User: The target is hydroxypyruvate isomerase from Puniceispirillum: MKAVYIFMASLWLVIMPHHVSASNLDAVTKAQLQTTMITFLEEAADEAGAFGVIERDTGVRVAVFPGAIHPRIIPYGTDYFLCIEMFDAAGKKYEADFLVRNGTNGWMVVDVMMNQRDLLRKAIANSGS

The starting nanobody, numbered sequentially: QVQLVESGGGLVQAGGSLRLSCAASGFIFDKSYLYWYRQAPGKEREWVAAIIGSDGYTRYADSVKGRFTISRDNAKNTVYLQMNSLKPEDTAVYYCNVLGRTLSGPAAQYWGQGTQVTVSA

The predicted pose of the binder on its target:
């Protein structure tokens, strides 16, 4: 799947710019969105820099640390999803999806979806209806 | 301007040691998340170690715990990875990564170009 996306992105740059409107997010807005997510992580972190999540399968609180930010930002109505990898001490990877909204007091995180990629896919699929 | 420059990679025999450096500029360094990642041929990039926040707490992947040490020098804006008791499985391109607030104001994440570490049997 990654190779298909890379190939499609390359083909887009050569042939049809009309199909990349979601990727045309201007640099200022992108910086504001990323700053909002990173600031949320910094403020929510404990003294050891960990973010706490409740693992859905066990109900156990797990300490996780921010990892790689995914470069793709996904529009969702007037909001945006940003994704970041997170890791626990054992190296287990979590996918965190942050819903970011431009409210009356500026950009803010309004939802966090930890390891809910199926829900994210459903949300994106329904956003045009 | 943000710049990350890794150095210190090379060829080493199993059981040997290497010290990687990453000179980082353009961030509020002592409050950033500082990472080492690695990527072996044909594998996904994986997290190795982190040094986090103003207190400098360290975290390690289980595969390197006890063998690798992450540290930083805030005066030189440099993060280090001391790699001891190296194994062939440690062969990879090692990447520096900084996540934090840039000096221009926005928060961002930047990757270095990587430095090759090769551990011979």
């Amino acid at each position: 799947m990654k190779a298909v996306y890379i190939f499609m992105a390359s083909l887009w740059l050569v042939i049809m710019p009309h199909h990349v409107s979601a990727s045309n997010l201007d640099a200022v807005t992108k910086a504001q969105l990323q700053t909002t997510m990173i600031t949320f992580l910094e403020e929510a972190a404990d003294e050891a820099g960990a973010f706490g999540v409740i693992e859905r399968d066990t109900g156990v609180r797990v300490a996780v640390f921010p990892g790689a930010i995914h470069p793709r930002i996904i529009p969702y109505g007037t909001d945006y999803f940003l994704c970041i990898e997170m890791f626990d001490a054992a190296g287990k990877k979590y996918e965190a999806d942050f819903l970011v909204r431009n409210g009356t007091n500026g950009w803010m995180v309004v939802d966090v979806m930890m390891n809910q990629r199926d829900l994210l896919r459903k949300a994106i699929a329904n956003s045009g209806s | 301007q943000v710049q990350l420059v890794e150095s210190g990679g090379g060829l080493v025999q199993a059981g040997g040691s290497l010290r990687l450096s990453c000179a980082a500029s353009g961030f509020i360094f002592d409050k950033s998340y500082l990472y080492w990642y690695r990527q072996a041929p044909g594998k996904e990039r994986e997290w190795v170690a982190a040094i986090i926040g103003s207190d400098g707490y360290t975290r390690y992947a289980d595969s390197v715990k006890g063998r690798f040490t992450i540290s930083r020098d805030n005066a030189k804006n440099t993060v280090y990875l001391q790699m001891n008791s190296l194994k062939p499985e440690d062969t990879a391109v090692y990447y520096c990564n900084v996540l934090g607030r840039t000096l221009s104001g926005p928060a961002a994440q930047y990757w270095g170009q990587g430095t090759q570490v090769t551990v011979s049997a």

Advisor: Every structure and binding outcome here is predicted rather than measured.

User: Binder Gln109, in CDR3, hydrogen-bonds to the backbone of target Gly67 and Ile69 and rests against Ile69. Can you tell me whether p.Gln109Tyr damages the interface?

Advisor: Yes, predicted binding suffers badly. No reliable pose emerges, perhaps because a bulky ring cannot reproduce the amide's backbone bonds.

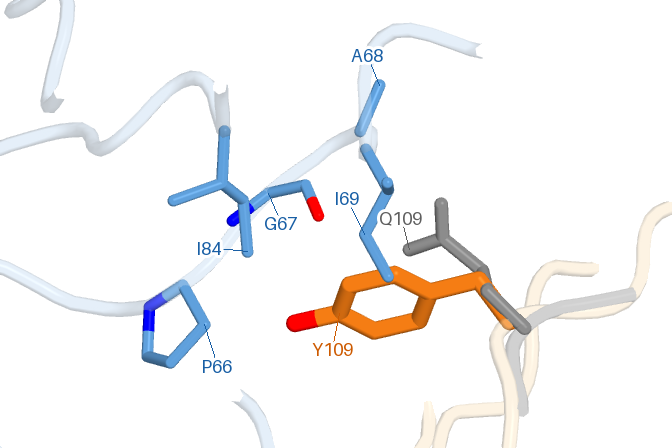
Mutation p.Gln109Tyr on the earlier pose, old side chain gray and new orange, with target Gly67 and Ile69 in blue. Here and below, any dashes link polar atoms that lie close in one sampled model; only those that persist from model to model count as bonds in the text.

User: Binder Asp55 (CDR2) has no lasting contact, and Gly100 (CDR3) grazes target Glu42. Good or bad for binding: p.Asp55Ala with p.Gly100Ile?

Advisor: Very bad, by prediction. Neither replacement engages the target, and binder Ile52 leaves target Gly49. The loop may need glycine's flexibility, but neither mutation is isolated.

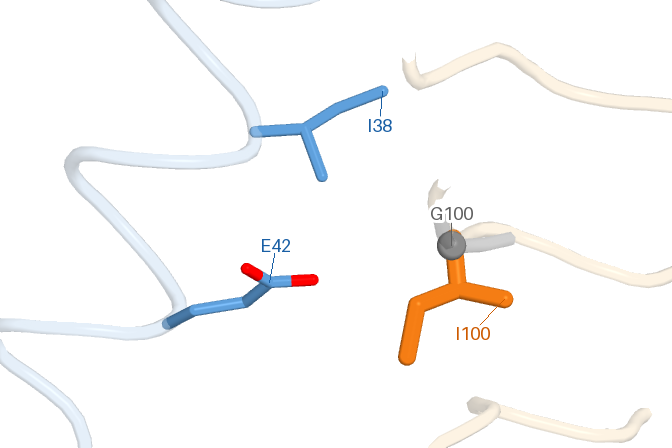
Mutation p.Gly100Ile with target Ile38 and Glu42.

User: Binder Ile52 (CDR2) lies against target Gly49 and Phe65, while Gln109 bonds to the target backbone. Assess whether p.Ile52Tyr with p.Gln109Ile damages binding.

Advisor: It does; modelled binding suffers severely, with no dependable pose. Losing the amide or crowding position 52 could be responsible.

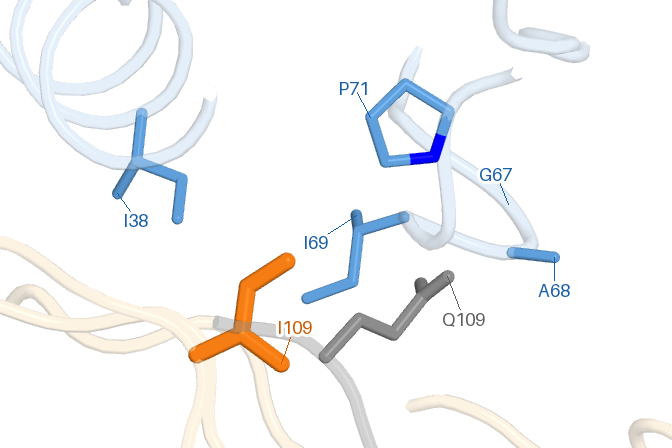
Mutation p.Gln109Ile with target Gly67 and Ile69.

User: Binder Tyr57 (CDR2) touches target Ala48, and Ile52 meets target Gly49 and Phe65. In which direction does p.Ile52Ala with p.Tyr57Phe push binding?

Advisor: Downward, as predicted here. Phe57 contacts target Ala48 and Phe65, but Ala52 only brushes Ala48, and binder Asp55 nears target Glu47. Lost packing and charge repulsion may both contribute.

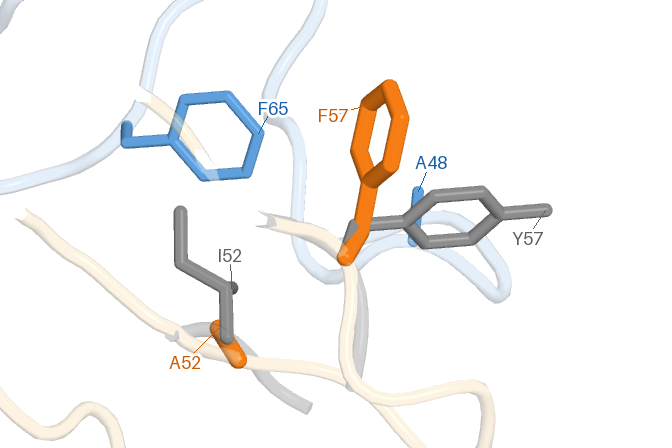
Mutations p.Ile52Ala and p.Tyr57Phe with target Ala48 and Phe65.

User: Binder Leu99 (CDR3) nestles against target Ile38 and Pro66. What does p.Leu99Tyr do to binding?

Advisor: It greatly weakens predicted binding. The nanobody cannot be placed reliably; tyrosine may be too large for this hydrophobic spot.

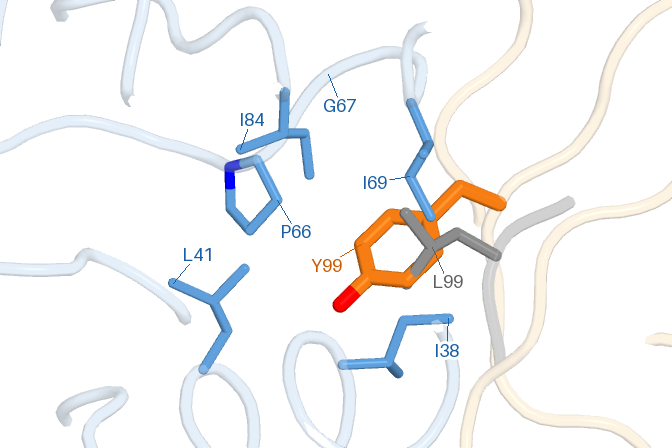
Mutation p.Leu99Tyr with target Ile38 and Pro66.

User: Binder Tyr35 (CDR1) hydrogen-bonds to target Pro66's backbone. Is p.Tyr35Arg likely to make the binder stickier?

Advisor: No, it is expected to be far less sticky. No convincing pose remains, possibly because arginine's charge is costly to bury.

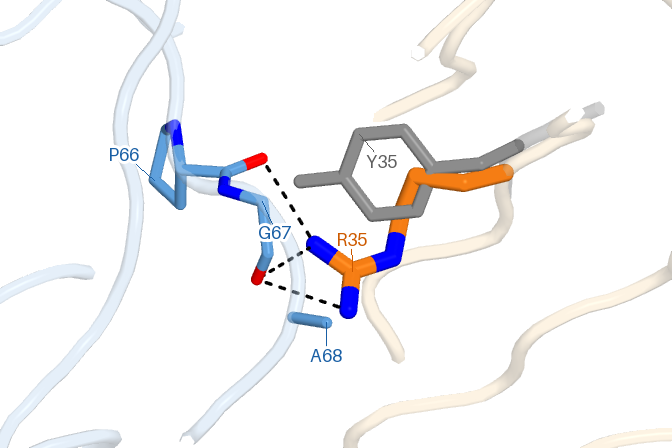
Mutation p.Tyr35Arg with target Pro66, Gly67 and Ala68.

User: Returning to binder Gln109 and its bonds to target Gly67 and Ile69, can you tell me whether p.Gln109Leu damages the interface?

Advisor: Yes, computed binding suffers heavily, leaving no trustworthy pose. Leucine is similar in size, which suggests the missing amide matters.

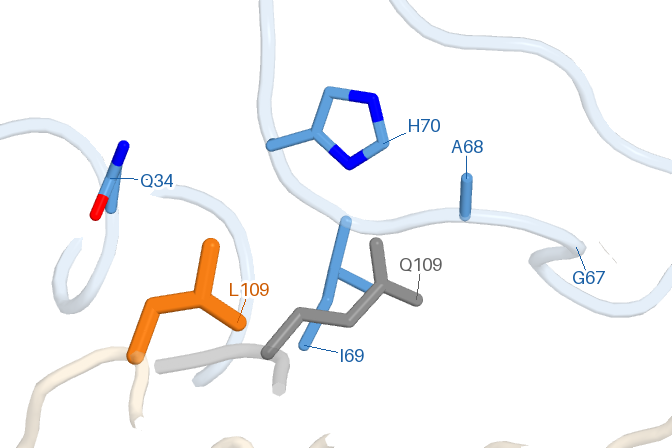
Mutation p.Gln109Leu with target Gly67 and Ile69.

User: Good or bad for binding: p.Tyr35His, replacing the tyrosine bonded to target Pro66?

Advisor: Good, by prediction, and this becomes the running best. His35 keeps the bond and adds packing against target Gly67, although binder Gln109 loses its bond there and Leu99 leaves target Ile38. A compact hydrogen-bonding ring may fit this strand better than tyrosine or arginine.

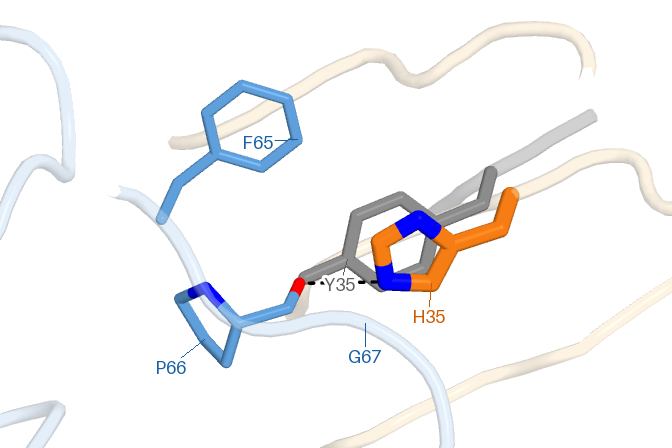
Mutation p.Tyr35His with target Pro66 and Gly67.

User: With His35 carried forward, binder Ile52 still contacts target Gly49 and Phe65. Assess whether p.Ile52Val damages binding.

Advisor: It doesn't; predicted binding is stable. Val52 gives up Gly49 but retains Phe65, so a smaller branched hydrophobe apparently suffices. The running best keeps isoleucine.

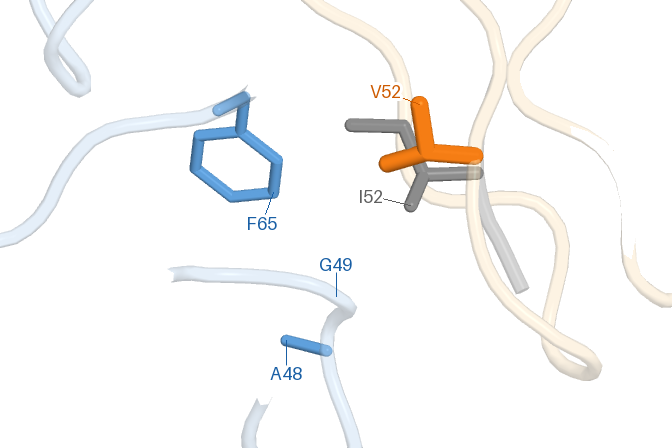
Mutation p.Ile52Val with target Gly49 and Phe65.

User: Binder Tyr57 now leans on target Glu47 and Ala48. In which direction does p.Tyr57Met push binding?

Advisor: Nowhere; modelled binding stays about level. Met57 only skims Ala48, suggesting those ring contacts are dispensable. Tyrosine stays.

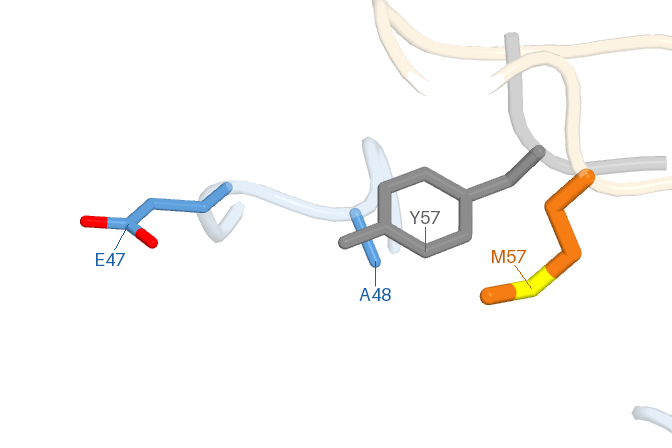
Mutation p.Tyr57Met with target Glu47 and Ala48.

User: Binder Ala107 (CDR3) touches target Ile38, and its backbone hydrogen-bonds to target Thr35. What does p.Ala107Ser do?

Advisor: Nothing notable; predicted binding holds steady, and alanine stays. Ser107 just grazes Thr35, so the contacts don't explain the tolerance.

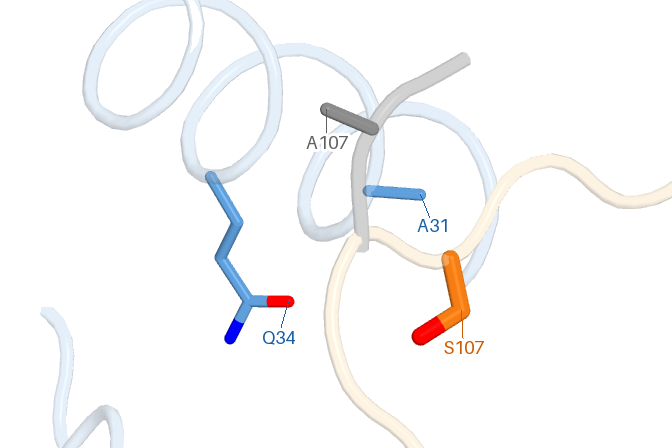
Mutation p.Ala107Ser with target Ala31 and Gln34.

User: Binder Arg59 (CDR2) rests on target Phe65 and Ala89, while Asn97 (CDR3) brushes target Ala68. Is p.Arg59Ile with p.Asn97Phe likely to make the binder stickier?

Advisor: Yes, it is predicted to be stickier, and both mutations join the running best. Ile59 keeps both partners and adds target Phe87, while Phe97 covers target Gly67 and Ala68. Binder Tyr33 and Tyr57 also reach Phe65. Nonpolar side chains probably suit this hydrophobic face, though this round cannot credit either alone.

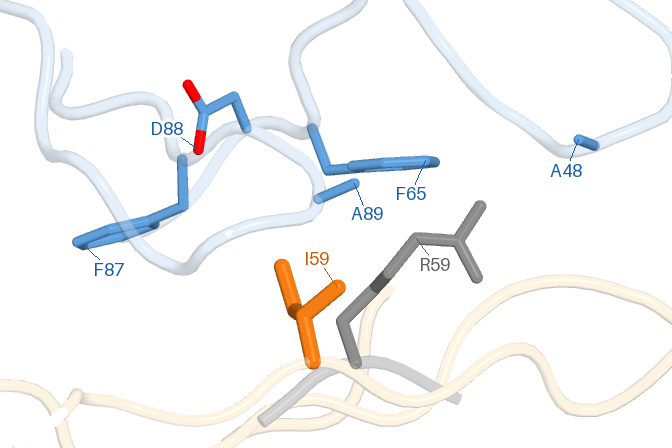
Mutation p.Arg59Ile with target Phe65, Phe87 and Ala89.

User: Binder Gly100 skims target Glu42, and Gln109 touches target Ile69 and bonds to its backbone. Can you tell me whether p.Gly100Lys with p.Gln109Val damages the interface?

Advisor: Yes, predicted binding falls sharply. Lys100 finds no steady partner, Val109 touches Ile69 without the bond, and binder Ala107 loses its bond to target Thr35. The missing amide fits earlier rounds, but losing glycine may also matter.

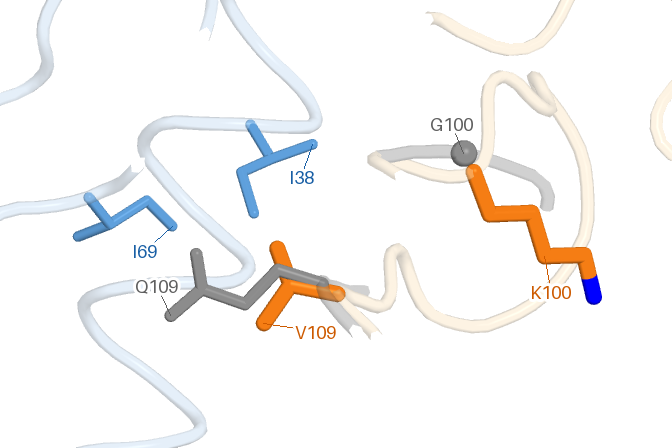
Mutations p.Gly100Lys and p.Gln109Val with target Ile38 and Ile69.

User: Binder Leu99 now sits among target Ile38, Pro66 and Ile69. Good or bad for binding: p.Leu99Asp?

Advisor: Bad, as modelled. Asp99 makes only glancing contact with target Ile38, Pro66 and Gly67, and binder Ile59 leaves target Phe65 and Phe87. A charge probably sits poorly in these oily surroundings.

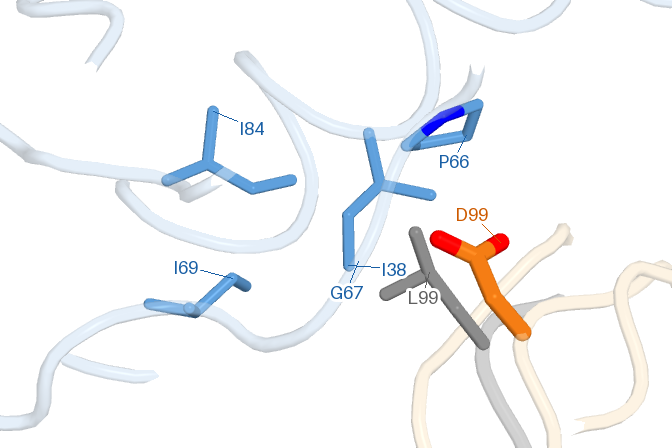
Mutation p.Leu99Asp with target Ile38, Pro66 and Ile69.

User: Binder Tyr33 (CDR1) covers target Gly49, Phe65 and Pro66 and bonds to Gly49's backbone; binder Tyr57 also touches Phe65. Assess whether p.Tyr33Asp with p.Tyr57Arg damages binding.

Advisor: It does; computed binding suffers greatly. Asp33 has no lasting contact, Arg57 still meets Phe65, and binder Ile59 leaves target Phe87. Losing Tyr33's ring is a plausible cause, though not an isolated one.

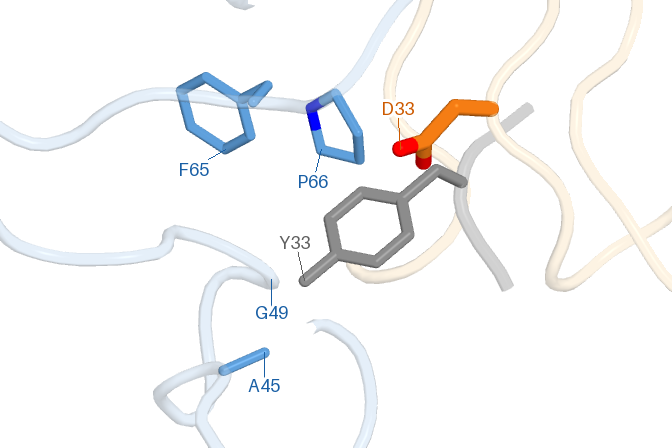
Mutation p.Tyr33Asp with target Gly49, Phe65 and Pro66.

User: Which design is best overall?

Advisor: The one carrying p.Tyr35His, p.Arg59Ile and p.Asn97Phe, predicted to bind far better than the start, with a confidently modelled interface: QVQLVESGGGLVQAGGSLRLSCAASGFIFDKSYLHWYRQAPGKEREWVAAIIGSDGYTIYADSVKGRFTISRDNAKNTVYLQMNSLKPEDTAVYYCFVLGRTLSGPAAQYWGQGTQVTVSA

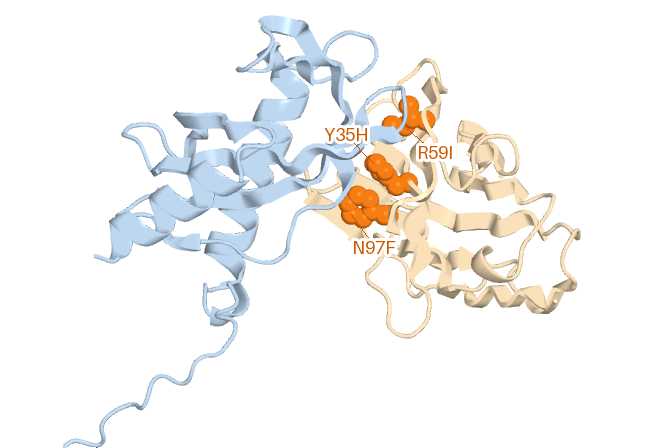
The final complex, target pale blue and binder pale orange, with mutated side chains as orange spheres.

User: What does this target want from a binder?

Advisor: The predictions favor hydrogen bonds to the target backbone from Pro66 to Ile69, supplied by a compact His35, framework Tyr37 and the amide of Gln109.

Around these they favor hydrophobic cover. Binder Tyr33, Ile52, Tyr57 and Ile59 surround target Phe65; binder Trp47 and Ile59 meet target Phe87; binder Phe97 and Trp111 cover target Ala68; and binder Leu99 fits among target Ile38, Pro66 and Ile69.

In the binder, they tolerate Val52, Met57 or Ser107 individually. They disfavor trading Gln109's amide for a hydrophobic side chain, arginine at 35, and tyrosine or aspartate at 99. Replacing Gly100 or Tyr33, or greatly resizing Ile52, also looks risky, though that evidence comes only from paired mutations.